The target is a MarR family transcriptional regulator from Halomonas, possibly just one domain of it. The site was a largely helical surface with an adjoining loop, and the binder was a nanobody, numbered here sequentially along its chain.

Target sequence: MQVIGIPSGSEVKHSAYIDHIRSGACRRQQEAALAVLALSAQPLTRHEIAELAGMALSGACGRVAELLDLDYVEVAGTVKPAGVRSPRSTLQLTDKGRTEAARILEELAA

Starting nanobody: QVQLQESGGGLVQAGGSLRLSCAASGSLGDHLNVGWYRQAPGKQREFVAISHRTIILYAGSVKGRFTISRDNAKNTVYLQMNSLEPEDTAVYYCNVKNLYDAYWGQGTQVTVSA

Here is the predicted structure of the unmutated complex.
């Protein structure tokens, strides 16, 4: 489905459609981040979350900030990967996050 | 509880292949995560491959070259490693986990010479 131009009399529909797409994409990225954190046997950096979940690093940073605020995710520690000059925080699920991730994994792995 | 034993490591020339095996002492079941991780000297342990039901994830550095698989009849997880590079030199660890508990093997050394 591709929308080119702005149809007459559809300004409200266009705005709602854009908001729906943006909201759905952010929610899907949050769920992907939670899923990869649940699948990993160790805490992950934002770079690793981005790579595993298939999103841009800027997206992963935004999603992690939101998940931290919601208490689904917490900082586990720091690491300094080879070739990286600055330490990077690692992230893990809280108990609240594990409950949500379990639901998400059942849906994704079906 | 679950004991894991890796095998199949060794010395190989760049461009070569190896197949790692991880034998589990109990049933792997479809709902358990299985994975391979590796740690090179002086580096942090990093993920290599993860498998959970229909979900399979690879580190970007190995995607297209490595393949994780499992044989539930033998309670064994495999890592097929093709087109090996010196940068793949590390101790490789097998992991099996559910949401709360994780079990690790002792590791097997893979050394890739130029």
């Amino acid at each position: 489905m591709q929308v080119i131009g702005i149809p007459s009399g559809s300004e409200v529909k266009h705005s709602a459609y854009i908001d729906h797409i943006r909201s759905g994409a952010c929610r899907r990225q949050q769920e992907a981040a939670l899923a990869v954190l649940a699948l990993s046997a160790q805490p992950l950096t934002r770079h690793e979350i981005a790579e595993l979940a298939g999103m841009a690093l800027s997206g992963a940073c935004g999603r992690v900030a939101e998940l931290l605020d919601l208490d689904y995710v917490e900082v586990a520690g720091t690491v300094k990967p080879a070739g990286v000059r600055s330490p990077r925080s690692t992230l893990q699920l809280t108990d609240k996050g594990r409950t949500e991730a379990a639901r998400i994994l059942e849906e994704l792995a079906a | 509880q679950v004991q894991l034993q890796e095998s199949g490591g060794g010395l190989v020339q760049a461009g070569g292949s190896l197949r790692l095996s991880c034998a589990a002492s109990g049933s792997l079941g479809d709902h358990l995560n299985v994975g391979w991780y590796r740690q090179a000297p002086g580096k942090q342990r990093e993920f290599v491959a993860i498998s959970h039901r229909t979900i399979i994830l690879y580190a970007g550095s190995v995607k297209g070259r490595f393949t994780i698989s499992r044989d539930n009849a033998k309670n064994t997880v495999y890592l097929q490693m093709n087109s090996l590079e010196p940068e793949d030199t590390a101790v490789y660890y097998c992991n099996v986990k559910n949401l709360y508990d994780a079990y690790w093997g002792q590791g097997t050394q893979v050394t890739v010479s130029a």

The nanobody began with framework residues against the target's Ala41 and Gln42, CDR1 and CDR2 around Leu39, and CDR2 also reaching Leu52, Glu106 and Ala109. All structures and outcomes here were computed, not measured. Each round made substitutions in the current lead, initially the starting nanobody.

## Round 1: Arg53Leu + Lys97Met

For the Arg53Leu + Lys97Met variant, predicted affinity fell relative to the current lead. In CDR2, leucine still packed on the target's Ala109 but lost arginine's salt bridge to Glu106. In CDR3, methionine lost lysine's hydrogen bond to the target's Ala38 backbone. The binder's Tyr100 also left the target's Arg98.

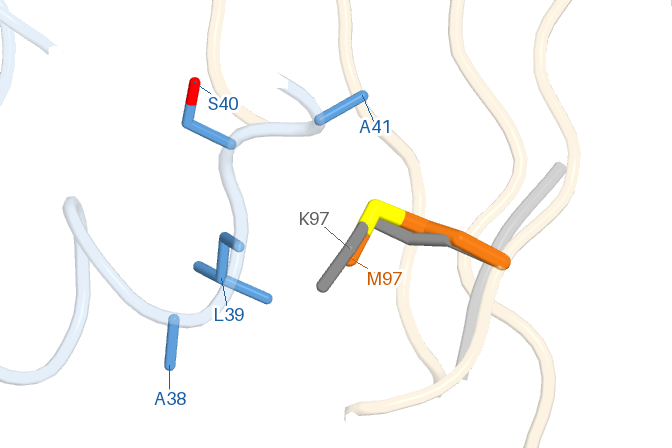
Lys97Met near target Ala38, Ser40 and Ala41, with the old side chain gray, the new one orange and target residues blue. In every panel, a dashed line is a polar contact in that particular model; some don't hold up in repeat predictions, and the text doesn't count them.

## Round 2: Arg53Trp + Thr54Val

The predicted affinity conferred by Arg53Trp + Thr54Val trailed far behind the current lead's. No reliable pose emerged. Tryptophan lacks arginine's charge, and valine lacks the hydroxyl of Thr54, a residue that had hydrogen-bonded to the target's Ala109 backbone. Either change could have mattered.

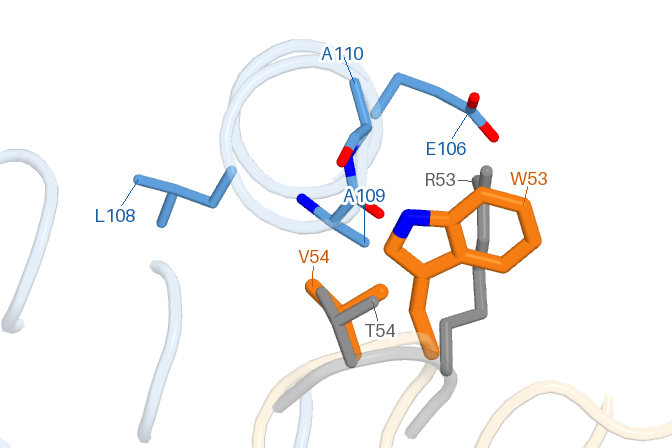
Arg53Trp + Thr54Val near target Glu106 and Ala109.

## Round 3: Arg53Tyr

Predicted affinity after Arg53Tyr stood far below the current lead's. This substitution alone left the complex without a dependable model. A rigid, neutral ring probably fitted poorly where flexible arginine had reached the target's Glu106.

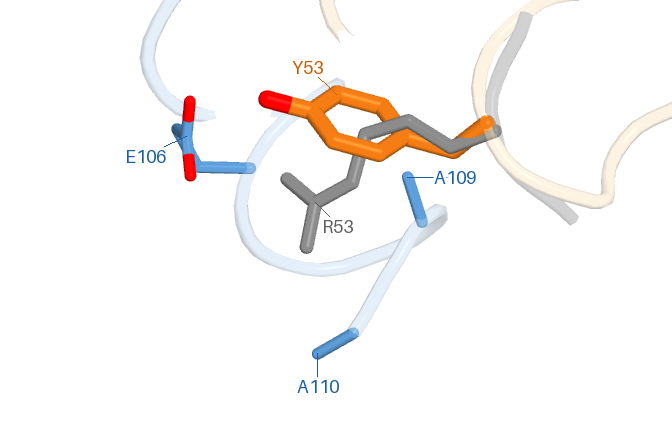
Arg53Tyr near target Glu106 and Ala109.

## Round 4: Arg53Gln

With Arg53Gln, modelled affinity dropped below the current lead's. Glutamine kept the packing on the target's Ala109, and the binder's Ile55 gained contact with target Leu108. That apparently did not make up for the missing salt bridge.

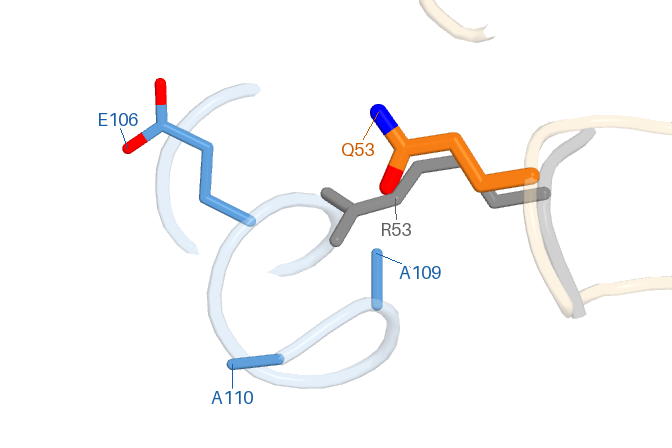
Arg53Gln near target Glu106 and Ala109.

## Round 5: Leu99Arg

Leu99Arg gave a predicted affinity far short of the current lead's. This CDR3 leucine had only grazed the target's Ala38, Arg98 and Ala102, yet the variant could not be placed with confidence. A positive charge may have been unwelcome beside two alanines and another arginine.

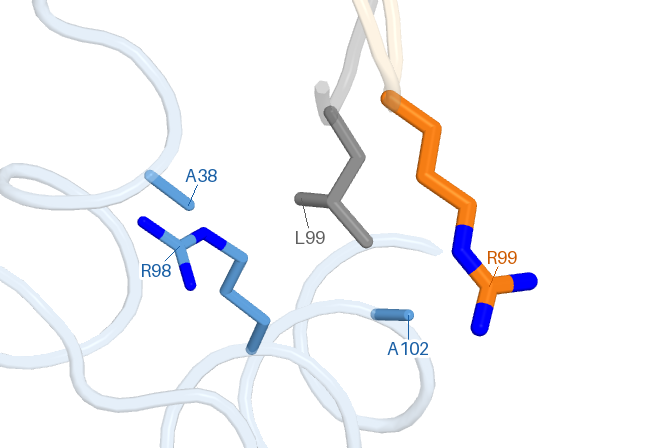
Leu99Arg near target Ala38, Arg98 and Ala102.

## Round 6: Lys97Met

Computed affinity after Lys97Met alone stood below the current lead's. Methionine packed on the target's Ser40 and Ala41 as lysine had, but could not donate the hydrogen bond to the Ala38 backbone. That bond was probably worth keeping.

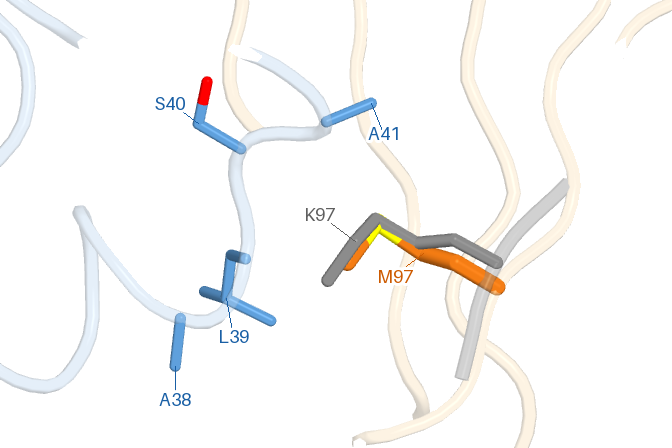
Lys97Met near target Ala38, Ser40 and Ala41.

## Round 7: Tyr58Lys + Ala59Asn

For Tyr58Lys + Ala59Asn, predicted affinity declined from that of the current lead. Before and after, CDR2 position 58 made no steady target contact and position 59 only brushed the target's Glu51. The binder's Asn33 and Leu57 even gained contacts with target Ala38 and Leu39, respectively, so the contacts did not explain the decline.

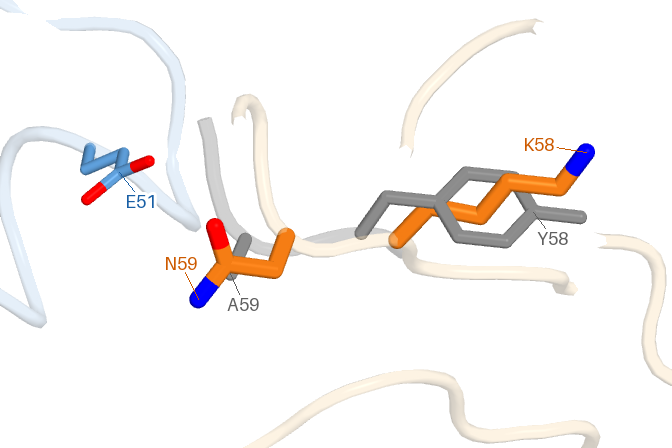
Tyr58Lys + Ala59Asn near target Glu51.

## Round 8: Arg53Phe + Leu57Ile

The affinity expected from Arg53Phe + Leu57Ile lagged far behind the current lead's, and the pose was uncertain. A ring at position 53 again removed the charge facing the target's Glu106. Isoleucine also reshaped a CDR2 side chain that had packed on target Leu52, so the effects could not be separated.

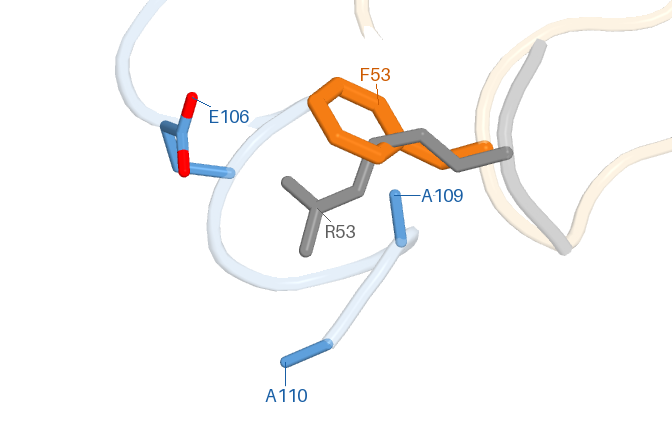
Arg53Phe near target Glu106 and Ala109.

## Round 9: Ile55Thr + Tyr58Ser

Predicted affinity after Ile55Thr + Tyr58Ser lay far below the current lead's, with no convincing pose. Ile55 had lightly touched the target's Leu39, Leu105, Leu108 and Ala109, a nonpolar patch that may suit threonine poorly. Tyr58 had no steady target contact, though its ring might have supported CDR2.

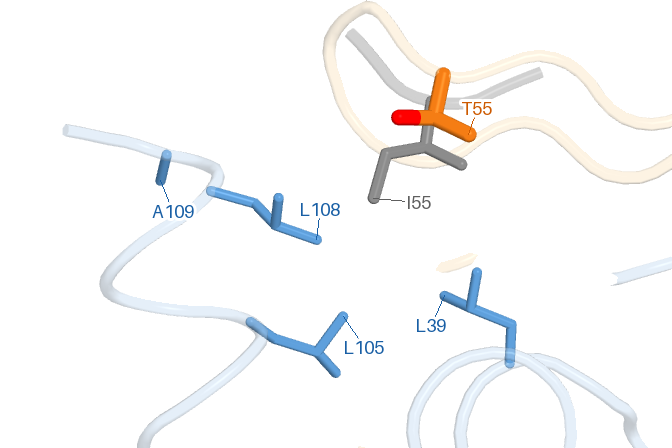
Ile55Thr near target Leu39, Leu105, Leu108 and Ala109.

## Round 10: Arg53Ile

For the Arg53Ile variant, computed affinity fell relative to the current lead. Isoleucine packed on the target's Ala109 but offered Glu106 no charge partner, suggesting that packing was only part of arginine's contribution.

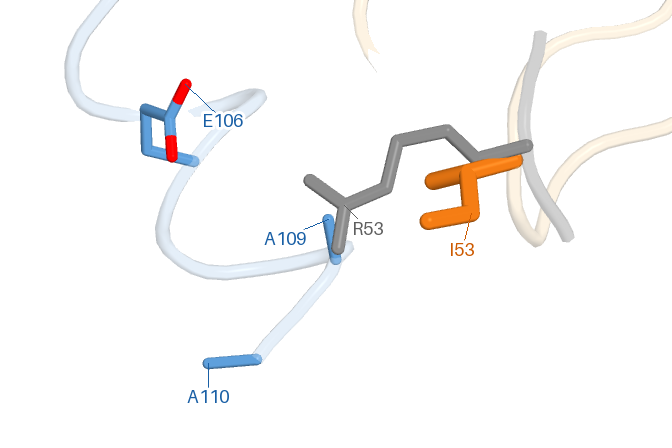
Arg53Ile near target Glu106 and Ala109.

## Round 11: Asn33Met + Ala59Gly

The predicted affinity of Asn33Met + Ala59Gly trailed the current lead's by a wide margin, and no trustworthy pose was found. In CDR1, Asn33 had packed on the target's Leu39 and hydrogen-bonded to its backbone. Methionine may have been too long there, or glycine may have loosened CDR2 near target Glu51.

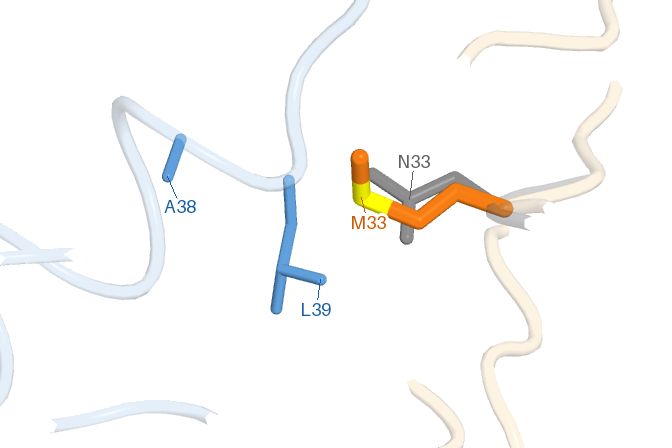
Asn33Met near target Ala38 and Leu39.

## Round 12: Leu57Phe

Modelled affinity after Leu57Phe stood far below the current lead's. Leucine had packed against the target's Leu52, whereas the variant had no well-defined pose. Phenylalanine is also hydrophobic, so its size or flat shape was the likelier problem.

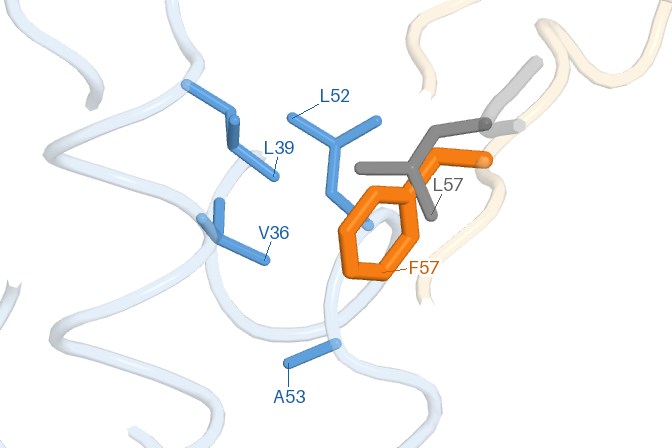
Leu57Phe near target Leu39 and Leu52.

## Round 13: Arg53Ser

With Arg53Ser, predicted affinity sank below the current lead's. Short, neutral serine lost the salt bridge and hardly reached the target's Ala109. New packing between the binder's His52 and target Leu105 seemingly did not compensate.

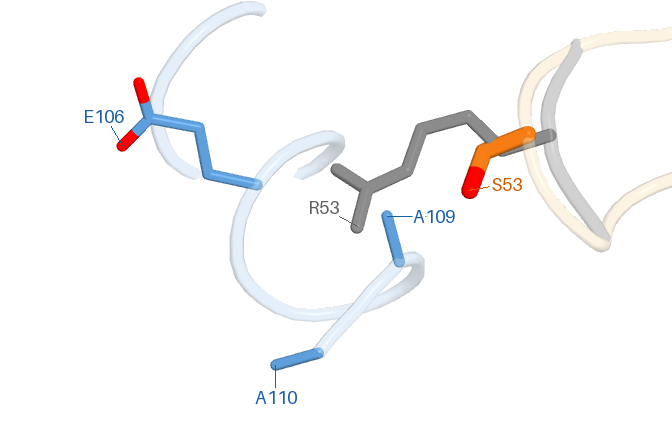
Arg53Ser near target Glu106 and Ala109.

## Round 14: Leu57Gly

The computed affinity conferred by Leu57Gly fell far short of the current lead's, again without a reliable pose. Glycine removed the side chain that had met the target's Leu52 and added flexibility. Together with round 12, this suggested that the position favored something of leucine's size.

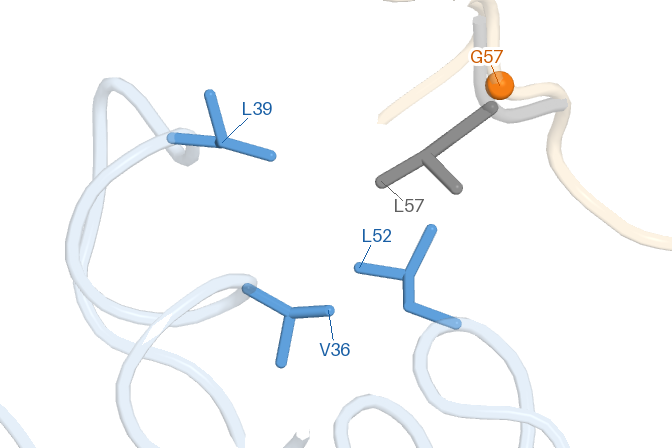
Leu57Gly near target Leu39 and Leu52.

## Round 15: Tyr100Leu

Predicted affinity after Tyr100Leu stood below the current lead's. The CDR3 tyrosine had packed on the target's Arg98, but leucine made no lasting target contact. An aromatic face can lie against arginine, which may explain the preference.

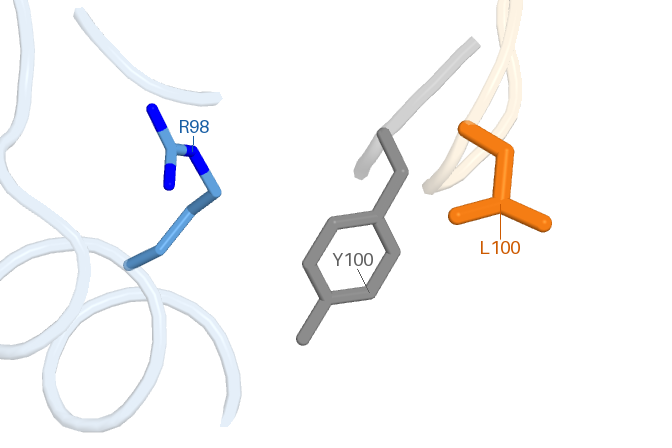
Tyr100Leu near target Arg98.

## Round 16: Leu99Met + Ala102Met

For the Leu99Met + Ala102Met variant, predicted affinity rose above the current lead's. Met99 packed on the target's Ala38, Ala101 and Ala102, where leucine had made only glancing contacts. The binder's position 102, previously without a steady contact, now packed on target Ala41.

Long, flexible methionines plausibly filled space over these small alanines, although the binder's Tyr100 lost its packing on target Arg98. Neither substitution was tested alone, and both were carried forward in the new lead.

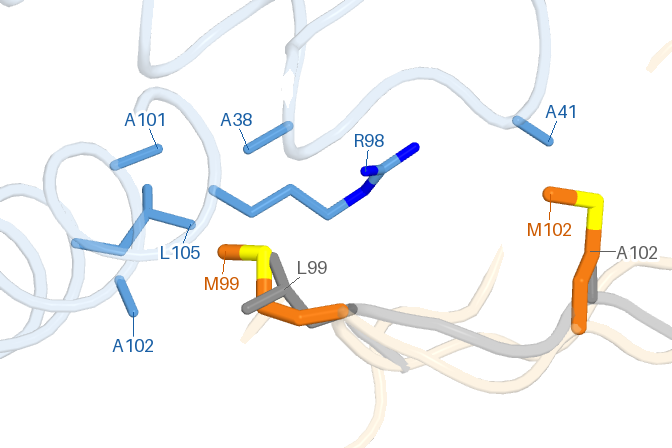
Leu99Met + Ala102Met near target Ala38, Ala41, Ala101 and Ala102.

## Round 17: Ile50Val + Asn95Asp

The predicted affinity conferred by Ile50Val + Asn95Asp was far behind that of the current lead, and its pose was unresolved. Valine shortened a CDR2 side chain that had packed on the target's Leu39. Aspartate added a charge where CDR3 had met target Ala41. Looser packing or a buried charge could have been responsible.

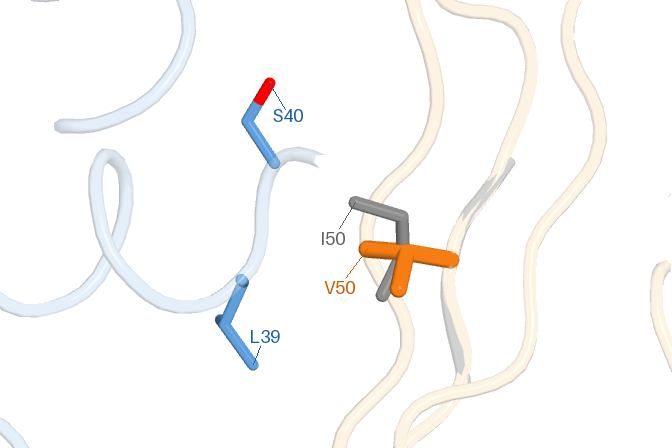
Ile50Val near target Leu39 and Ser40.

## Round 18: Arg53Ile

Computed affinity after Arg53Ile, now tried alongside the two methionines, stood below the current lead's. As in round 10, packing on the target's Ala109 survived and the salt bridge did not. The binder's Ile55 gained packing on target Leu108, apparently too little to offset the change.

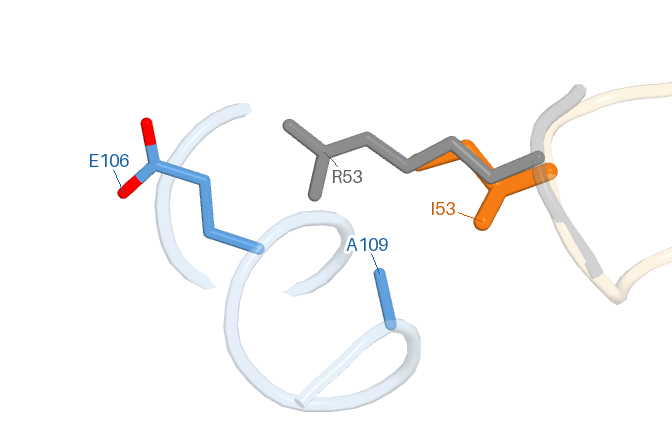
Arg53Ile near target Glu106 and Ala109.

## Round 19: Asn33Ile

For the Asn33Ile variant, predicted affinity climbed above the current lead's. Isoleucine gave up the hydrogen bond to the target's Leu39 backbone but kept packing on that residue. A compact, branched hydrophobic side chain probably suited the leucine well enough to outweigh the bond. The substitution was carried forward.

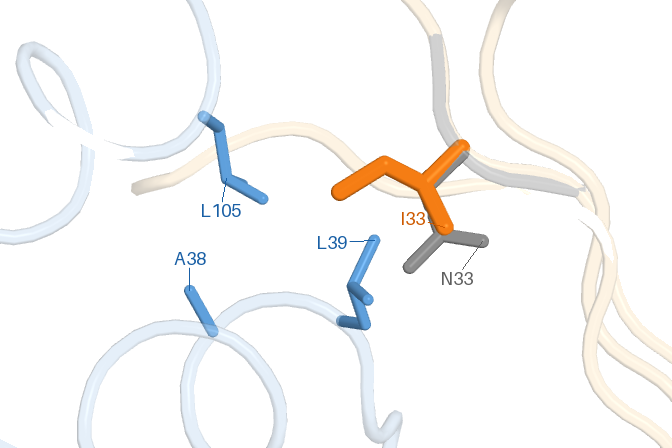
Asn33Ile near target Ala38, Leu39 and Leu105.

## The final design

The best design carried Asn33Ile + Leu99Met + Ala102Met. Its interface was confidently modelled, and its predicted affinity was far above that of the start.

Final nanobody: QVQLQESGGGLVQAGGSLRLSCAASGSLGDHLIVGWYRQAPGKQREFVAISHRTIILYAGSVKGRFTISRDNAKNTVYLQMNSLEPEDTAVYYCNVKNMYDMYWGQGTQVTVSA

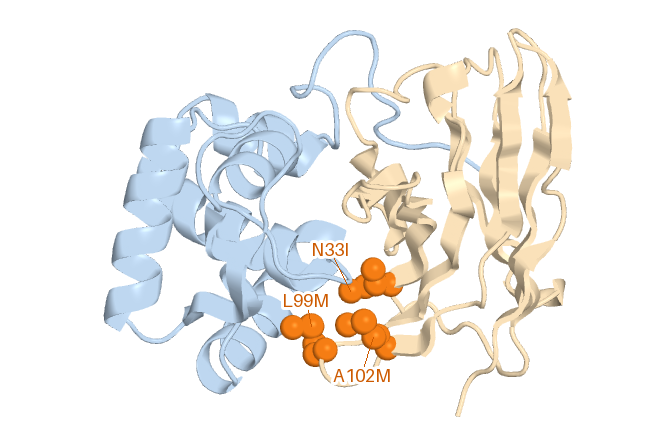
The final complex, with the target pale blue, the binder pale orange and side chains that differ from the start shown as orange spheres.

## What this target wants

The predictions favored close packing around the target's Leu39 and Ala41. The binder's Ile33, Ile50 and His52 met Leu39, while Tyr37, Asn95, Met102 and Trp104 met Ala41. Nonpolar side chains also sat well nearby, with Met99 on target Ala38, Arg98 and Ala102, and Ile55 on target Leu108 and Ala109. The aromatic Tyr100 was back against target Arg98 in the final model.

The favored design also kept hydrogen bonds from the binder's Lys97, Tyr37 and Thr54 to the backbone of target Ala38, Ala41 and Ala109, respectively, and from binder Arg45 to target Gln42. Of these, only Lys97 was tested alone. Arginine beat every alternative tried at position 53, and leucine did so at 57. However, the final model showed neither the salt bridge to target Glu106 nor steady packing by binder Leu57, so those explanations remain tentative.

The predictions argued most strongly against an aromatic ring at binder position 53, phenylalanine or glycine at 57, and arginine at 99. They favored added hydrophobic packing near the target's leucine and alanines, provided the side chain fitted the space.